Designing an antibody against an Spx regulatory protein

The starting design is an antibody Fv modelled against an RNA polymerase-binding regulatory protein from Lactobacillaceae, a member of the Spx subfamily of the arsenate reductase (ArsC) family. Every structure and binding outcome here is computed, not measured.

Target: MIRLYTQSSCHSSRVARQWLEAHGIEFKEKNFSVDSPTVQDLKRILSLTEHGVDDIISARSKDYPEIAPKLPEMPLNEALKLLCDHPKLLRRPIIISDSKIQVGFNEDDIRQFIPRPVRRLKFNALLSRLDGNTGDHIINKRMVE

Starting design: VH: QVQLQESGPGLVKPSETLSLTCTVSGFSVSDGNWHWVRQAPGKGLEWLGVILKRRITIYNTPFTSRLTISVDTSKNQFSLKLSSVTAADTAVYYCARIDSLDVDHWGQGTLVTVSS VL: EIVLTQSPDFQSVTPKEKVTITCRASQSVSTNLHWYQQKPDQSPKLLIKHASTLESGIPSRFSGSGSGTDFTLTINSLEAEDAATYYCQQMYAVPLTFGQGTKLEIK

The two are predicted to dock like this:
């Protein structure tokens, strides 16, 4: 299950949504500008990050100078509540599955959300047509079998 | 369990201010996004507005000049004020916690009649 | 503003039949289209979130499909307690909007 966390008036959020739609990937979107983040949303996101809060906050946000120095000094639940009150501090978009995360939009990294069965079927179908050759378009790299 | 309950006068005179309160239990009003929705008798549902966690409000366009939504964290309540009411504002008013990724919680609704 | 148009406005249905209700958005709402059930004198009850995700405690005879502008709510093998008014609702853009409603009655 893919969750797409967005904010209004965000180009990268729009591009990520369009990419998922174009690839037929089902997702549930939550727009933090209309529907503020919850502590549970942030816990779910953070469970998939390598470095916790630092992976999801934007140093370019107007709120960063005031809020970011306080976060390391707080209990985690208090820090999450503070982040929920300042959603513009969060990087955007954020895309998660049960095991994978992307913060911001990157066209190469977002491909991690393509379902394995679809990738395997396309790879096998191409191989059955090619006499040992690999195409640079569909068989550019890796399928796990 | 999260529960929402509307309260306020059931009768309001034209040109006066409609004022309702939603009492939240089982959940902190500071942690949710709180909506008001109304339904005129025999009609469909109409979204009025929302107050977000940072007390940012978003109102439906026809109501931007008349509607105020606010939060009282000490009483764990949020409120609706709709000024300059007419008979067209007669409706059942619902308070709700709505989240696009979580379950909904709705009050039972309260009928407000605007009559001279 | 995104207008949601439901069809039909009203339908009288025999128990155990399949019912299909449609919702058409005036512009794309992605998958941010939700379905509510409202029985007389009750508050709306969420049935389906994000076009197709059935809410906990909702019977499996309810299902939803669609994306973009065209959405469908299906009740497979209608039961008497399904007599209600059904609304679609979009949460893609402010203002949030509801469809005009579809009233189902049991014959």
């Amino acid at each position: 299950m893919i969750r797409l966390y967005t904010q209004s008036s965000c180009h990268s959020s729009r591009v990520a949504r369009q990419w998922l739609e174009a690839h037929g990937i089902e997702f549930k979107e939550k727009n933090f500008s209309v529907d503020s983040p919850t502590v549970q949303d942030l816990k779910r996101i953070l469970s998939l990050t390598e470095h916790g809060v630092d992976d999801i906050i934007s140093a370019r946000s107007k709120d960063y100078p005031e809020i970011a120095p306080k976060l390391p000094e707080m209990p985690l639940n208090e820090a999450l509540k503070l982040l929920c009150d300042h959603p513009k501090l969060l990087r955007r978009p954020i895309i998660i599955s049960d095991s994978k995360i992307q913060v911001g939009f990157n066209e190469d990294d977002i491909r991690q959300f393509i379902p394995r069965p679809v990738r395997r079927l396309k790879f096998n179908a191409l191989l059955s047509r090619l006499d040992g050759n690999t195409g640079d378009h569909i068989i550019n790299k890796r399928m796990v079998e | 369990q999260v529960q929402l309950q509307e309260s306020g006068p059931g009768l309001v005179k034209p040109s006066e201010t409609l004022s309702l309160t939603c009492t939240v239990s089982g959940f902190s009003v500071s942690d949710g996004n709180w909506h008001w929705v109304r339904q005129a008798p025999g009609k469909g549902l109409e979204w009025l507005g929302v107050i977000l966690k940072r007390r940012i409000t978003i109102y439906n366009t026809p109501f931007t000049s008349r509607l105020t939504i606010s939060v009282d964290t000490s009483k764990n309540q949020f409120s609706l004020k709709l000024s300059s009411v007419t008979a067209a504002d007669t409706a059942v008013y619902y308070c709700a916690r709505i989240d696009s990724l979580d379950v909904d919680h709705w009050g039972q609704g309260t009928l407000v009649t605007v009559s001279s | 503003e995104i207008v949601l148009t439901q069809s039909p406005d009203f339908q009288s249905v025999t128990p155990k039949e399949k019912v299909t209700i449609t919702c058409r958005a005036s512009q794309s709402v992605s998958t941010n289209l939700h379905w509510y059930q409202q029985k007389p004198d009750q508050s709306p009850k969420l049935l389906i979130k994000h076009a197709s995700t059935l809410e906990s405690g909702i019977p499996s005879r309810f299902s939803g499909s669609g994306s973009g502008t065209d959405f469908t709510l299906t009740i497979n093998s209608l039961e008497a307690e399904d007599a209600a008014t059904y609304y679609c609702q979009q949460m893609y853009a402010v203002p949030l909007t509801f469809g005009q409603g579809t009233k189902l009655e049991i014959k």

Binder residues are marked HC (heavy chain) or LC (light chain) and numbered sequentially along each chain. Unmarked residues belong to the target.

At the start, HC Asn33, HC Ser100 and LC Met91 gather around the target's Asp35. In the third heavy-chain loop, CDR-H3, HC Asp99 forms a salt bridge with Lys30, while HC Leu101 rests against Tyr5, Lys28 and Lys30. CDR-H2 reaches toward Asp85, and CDR-L2 lies beside Lys28. This design is the first reference, meaning the best so far, on which each edit is made and against which it is judged.

Q: If we make HC S100P, do we lose affinity?

A: Yes, predicted affinity falls. The CDR-H3 serine hydrogen-bonds to Asp35 through both backbone and side chain, and the proline design cannot be placed reliably. Proline lacks a backbone NH and restricts loop shape, either of which could be responsible.

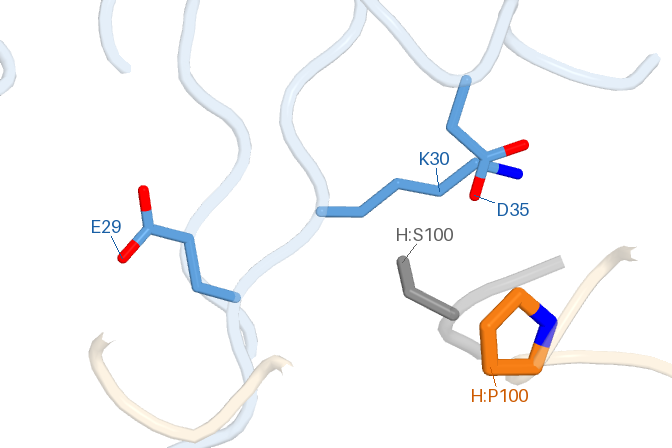
HC S100P, with the old side chain in gray, the new one in orange, and target Glu29, Lys30 and Asp35 in blue. The close-ups each come from a single predicted structure, whose polar contacts are dashed; the description keeps to bonds found in a majority of the models.

Q: Does binding get worse or better with LC H50R?

A: Worse, the prediction says. This CDR-L2 histidine lies against Lys28 and Glu29 and hydrogen-bonds to the Glu29 backbone. No dependable binding arrangement emerges with arginine, whose length and positive charge may sit badly beside Lys28.

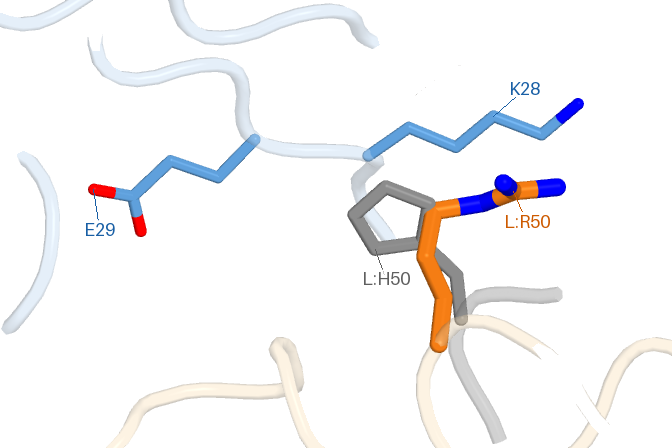
LC H50R beside target Lys28 and Glu29.

Q: Does HC N33R undermine what the reference already does well?

A: Yes, it is predicted to. The CDR-H1 asparagine hydrogen-bonds to Asp35 and Ser36, including the Ser36 backbone. With arginine the antibody's placement becomes uncertain, perhaps because a long side chain cannot reproduce those close-range bonds.

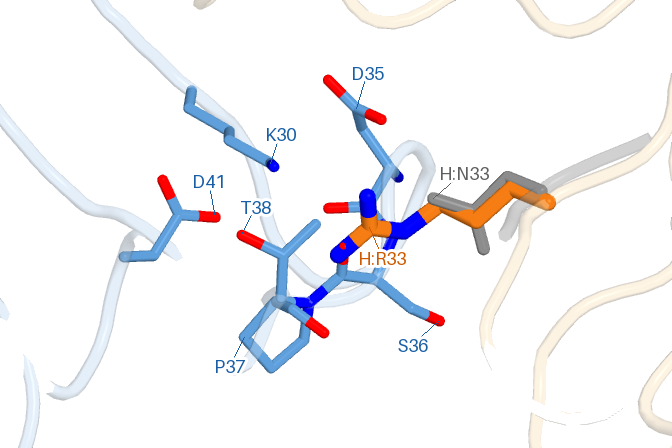
HC N33R laid onto the earlier design's pose, near target Asp35, Ser36, Pro37 and Thr38.

Q: After HC L101F, does the antibody bind more or less avidly?

A: More avidly, as modelled. Phenylalanine keeps leucine's contacts with Tyr5, Lys28 and Lys30 and adds Arg3 and Glu29. Its broad ring probably covers the tyrosine and the hydrocarbon stems of the charged residues more fully. Elsewhere, LC Ser30 moves its hydrogen bond from Glu21 to Glu29, which LC Asn32 now touches too. This design becomes the reference.

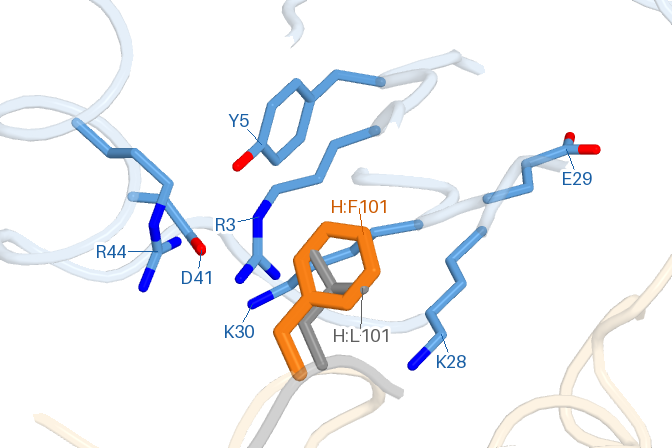
HC L101F among target Arg3, Tyr5, Lys28, Glu29 and Lys30.

Q: Should LC M91R be avoided?

A: Yes, computed binding drops. The CDR-L3 methionine leans on Asp35. Arginine might seem a natural partner for that acid, but it finds no lasting target contact, and the light chain also loses contacts with Glu29. Opposite charges need suitable geometry to pair.

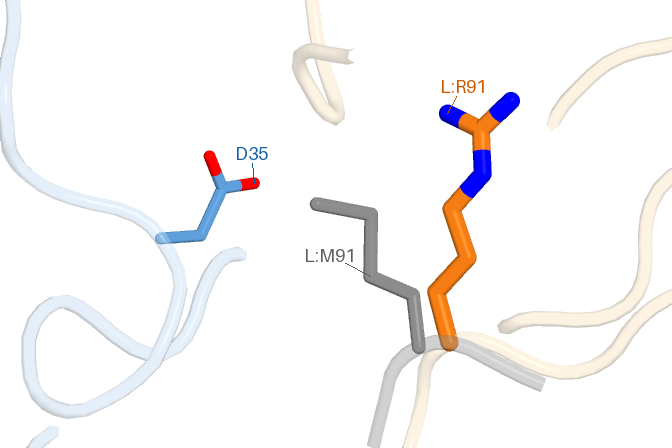
LC M91R near target Asp35.

Q: If we make HC F101Q, do we lose affinity?

A: Yes, predicted affinity falls sharply. The ring spans the patch around Tyr5, whereas the glutamine design has no trustworthy placement. A flexible polar amide is probably a poor substitute for a flat nonpolar surface.

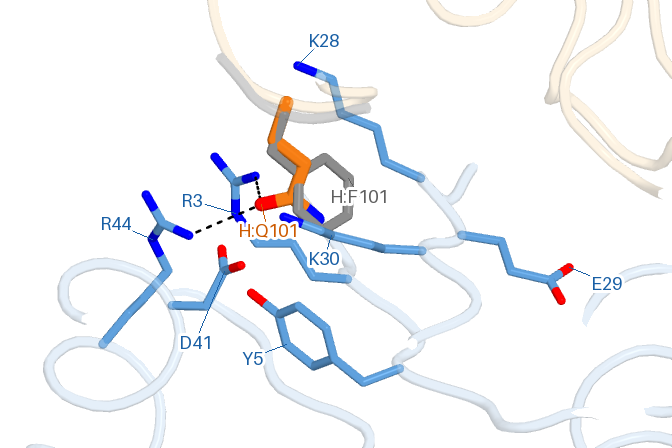
HC F101Q with target Arg3, Tyr5, Lys28 and Lys30.

Q: Can you tell me whether binding gets worse or better with HC D102I?

A: Worse, by prediction. This CDR-H3 aspartate only grazes Gln40. Isoleucine makes no consistent contact, and HC Asn33 loses its bond to the Ser36 backbone, so the cost may be indirect.

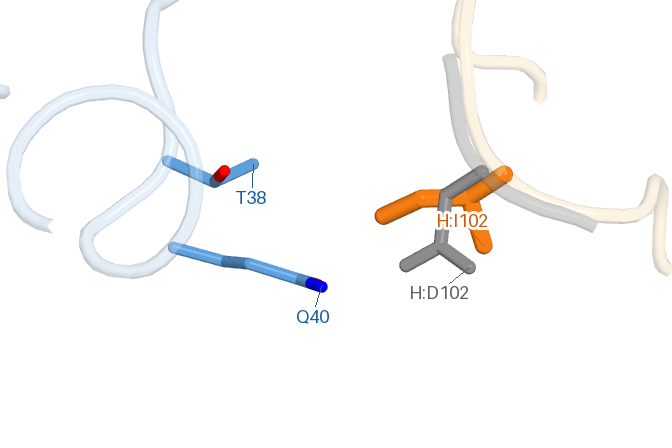
HC D102I near target Thr38 and Gln40.

Q: Does HC D31W undermine the reference's hold on the target?

A: Yes, the modelled hold weakens. The CDR-H1 aspartate forms a salt bridge with Lys81, while tryptophan merely rests against that lysine. The added bulk apparently does not repay the lost charge pair.

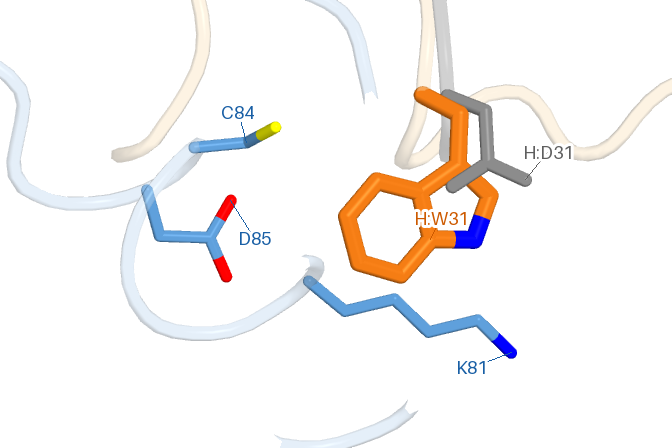
HC D31W beside target Lys81, Cys84 and Asp85.

Q: After HC D99Q, is binding more or less avid?

A: Less avid, according to the prediction. Aspartate pairs with Lys30 but also sits near the acidic Asp35 and Asp41. Glutamine removes that like-charge crowding and bonds to the Ser36 backbone, but gives up the salt bridge, which seems to matter more. HC Phe101 and LC His50 also lose touch with Glu29.

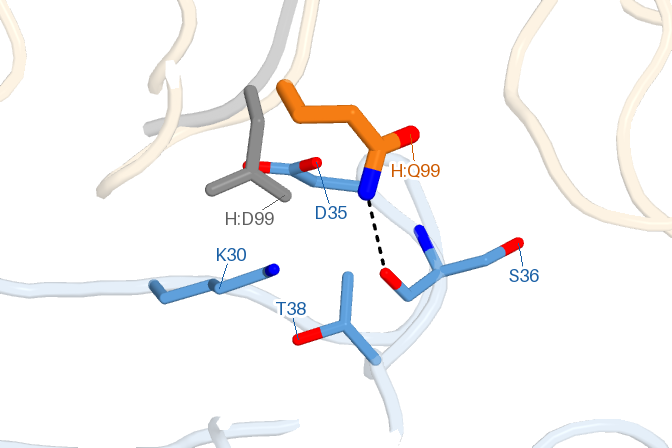
HC D99Q with target Lys30, Asp35, Ser36 and Thr38.

Q: Should HC K53T be avoided?

A: No, it boosts predicted binding. The CDR-H2 lysine touches Ser36 and bonds to the Pro37 backbone, whereas threonine sits against Cys84. HC Asp31 now meets Val39 and bonds to its backbone, and HC Arg54 reaches Pro87, although the light chain gives up contacts with Phe27 and Glu29. The shorter side chain may let the heavy chain settle more snugly. This design, which retains HC L101F, becomes the reference.

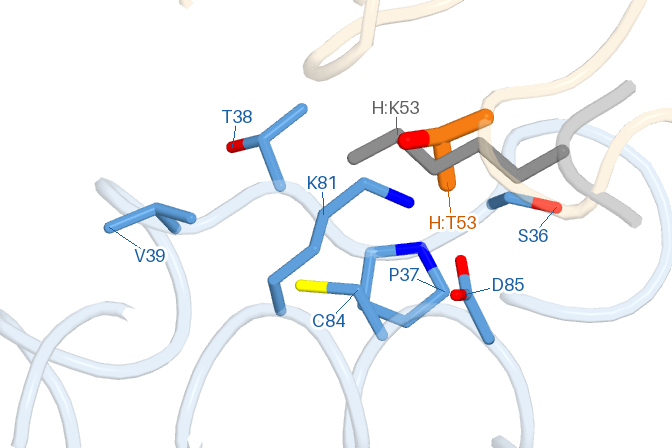
HC K53T among target Ser36, Pro37, Val39 and Cys84.

Q: If we make HC S100D, do we lose affinity?

A: No, predicted affinity stays about the same. Aspartate keeps serine's contact with Lys30 and its backbone bond to Asp35, but trades the side-chain bond for a like charge near Asp35. A new salt bridge from HC Arg54 to Asp85 may compensate. Together with the proline design, this suggests that the backbone matters more here than the hydroxyl.

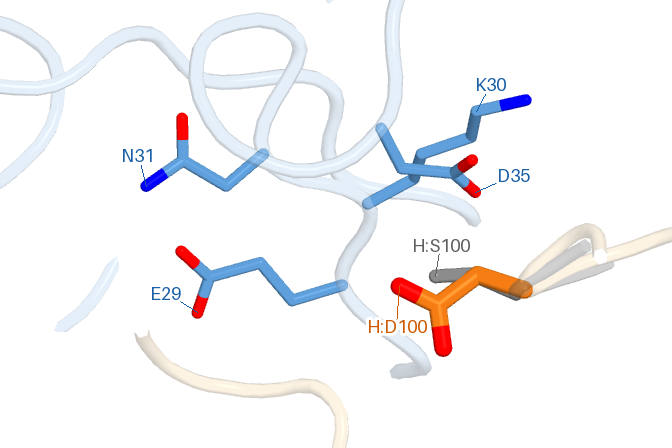
HC S100D near target Lys30, Asn31 and Asp35.

Q: Does binding get worse or better with HC D31T?

A: Worse, as computed. In the current reference, the aspartate lies against Thr38 and Val39 and bonds to the Val39 backbone. Threonine touches Lys81 instead, and HC Arg54 leaves Pro87. Being small and polar is apparently not enough here.

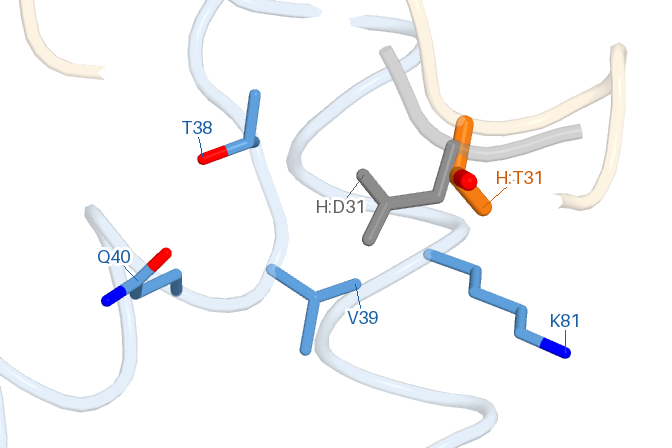
HC D31T with target Thr38, Val39 and Lys81.

Q: Does HC F101R undermine what the reference does well?

A: Yes, severely, in the prediction. Where phenylalanine covers the Tyr5 patch, arginine yields no convincing complex. A positive charge is plausibly unwelcome among Arg3, Lys28 and Lys30, on top of the loss of the ring.

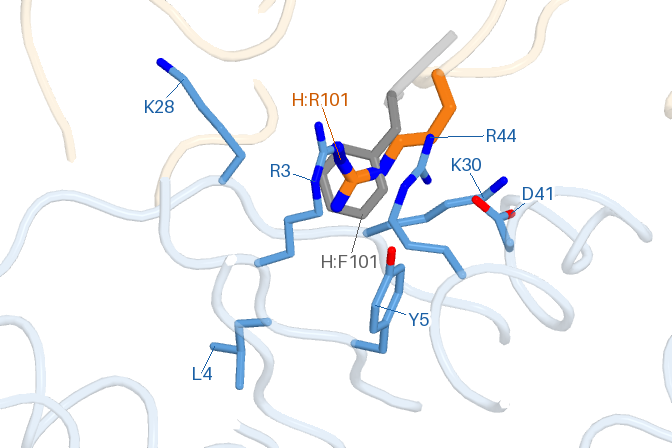
HC F101R among target Arg3, Tyr5, Lys28 and Lys30.

Q: After HC N33Y, does the antibody bind more or less avidly?

A: Far less avidly, as modelled. Asparagine bonds to Asp35 and the Ser36 backbone, while the tyrosine design cannot be positioned with confidence. As with arginine, the likely trouble is a large side chain in a closely fitted polar site.

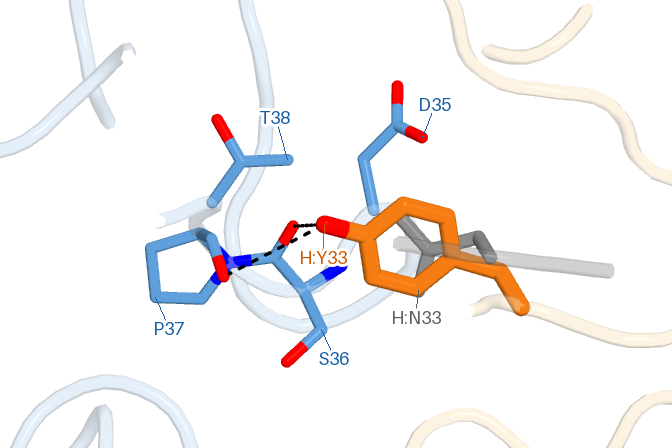
HC N33Y beside target Asp35, Ser36, Pro37 and Thr38.

Q: Should HC F101G be avoided?

A: Yes, predicted binding drops steeply. Glycine keeps none of the ring's contacts. Farther away, HC Asp31 leaves Val39 for Lys81 and HC Thr53 loses Cys84, suggesting that the ring helps seat the other heavy-chain loops.

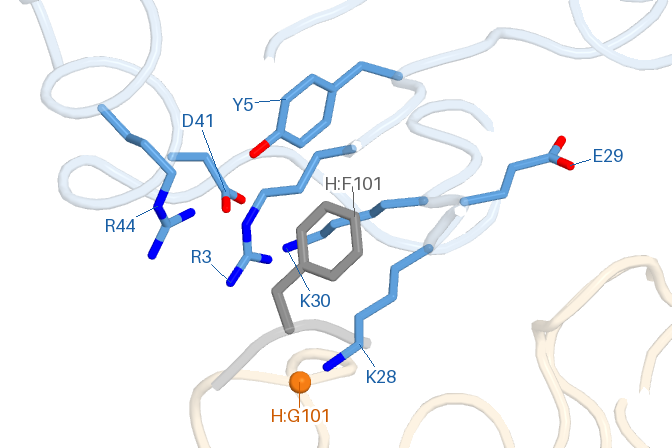
HC F101G with target Arg3, Tyr5, Lys28 and Lys30.

Q: If we make HC D99N, do we lose affinity?

A: Yes, computed affinity falls greatly. Asparagine touches Thr38 and forms no salt bridge with Lys30, and extra contacts from HC Asn33 do not rescue the design. Both neutral amides fare worse than aspartate, which points to the charge as important. The contacts do not explain why this loss is so large.

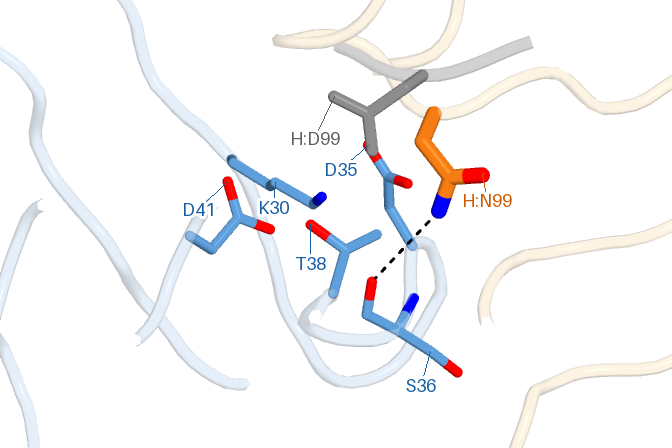
HC D99N near target Lys30, Asp35, Thr38 and Asp41.

Q: Can you tell me whether binding gets worse or better with HC D31R?

A: Much worse, the prediction says. Arginine lies along Lys81, bonds to its backbone and forms a salt bridge with Asp85. However, aspartate's contacts with Thr38 and Val39 disappear, as does a salt bridge between HC Asp102 and Arg44. The new contacts seem to be worth less than those they displace.

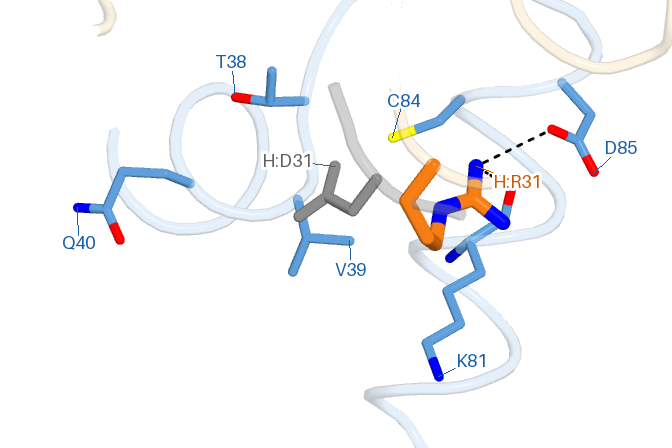
HC D31R among target Thr38, Val39, Lys81 and Asp85.

The best design overall carries HC L101F and HC K53T. It is predicted to bind far better than the start, with moderate confidence in the modelled interface.

Final design: VH: QVQLQESGPGLVKPSETLSLTCTVSGFSVSDGNWHWVRQAPGKGLEWLGVILTRRITIYNTPFTSRLTISVDTSKNQFSLKLSSVTAADTAVYYCARIDSFDVDHWGQGTLVTVSS VL: EIVLTQSPDFQSVTPKEKVTITCRASQSVSTNLHWYQQKPDQSPKLLIKHASTLESGIPSRFSGSGSGTDFTLTINSLEAEDAATYYCQQMYAVPLTFGQGTKLEIK

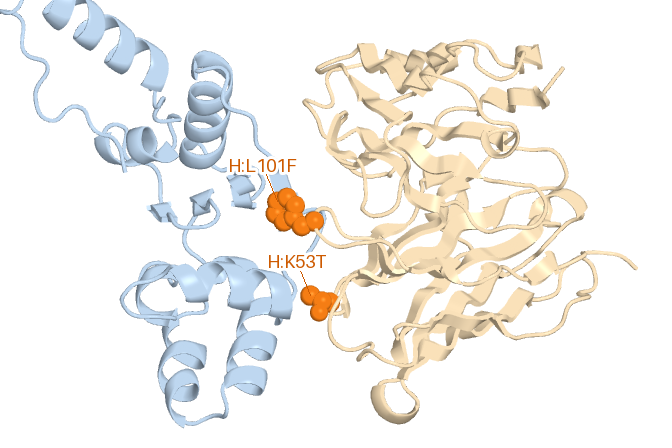
The whole final complex, with the target in pale blue, the binder in pale orange, and the HC L101F and HC K53T side chains as orange spheres.

For this target, the predictions favor an aromatic ring at HC 101, spread over Arg3, Tyr5 and Lys28 through Lys30, and a compact threonine at HC 53 against Cys84. They favor aspartates at HC 99 for Lys30, at HC 102 for Arg44, and at HC 31 for Thr38 and Val39. Around Asp35, they prefer asparagine at HC 33, methionine at LC 91 and a backbone hydrogen bond from HC 100, where serine and aspartate both serve. Beside Lys28, histidine does better than arginine at LC 50.

The predictions argue against removing the ring at HC 101, neutralizing the acids at HC 31, HC 99 or HC 102, enlarging HC 33, or placing proline at HC 100. Arginine lowers predicted binding at every position where it is introduced, even with an acidic target residue close by.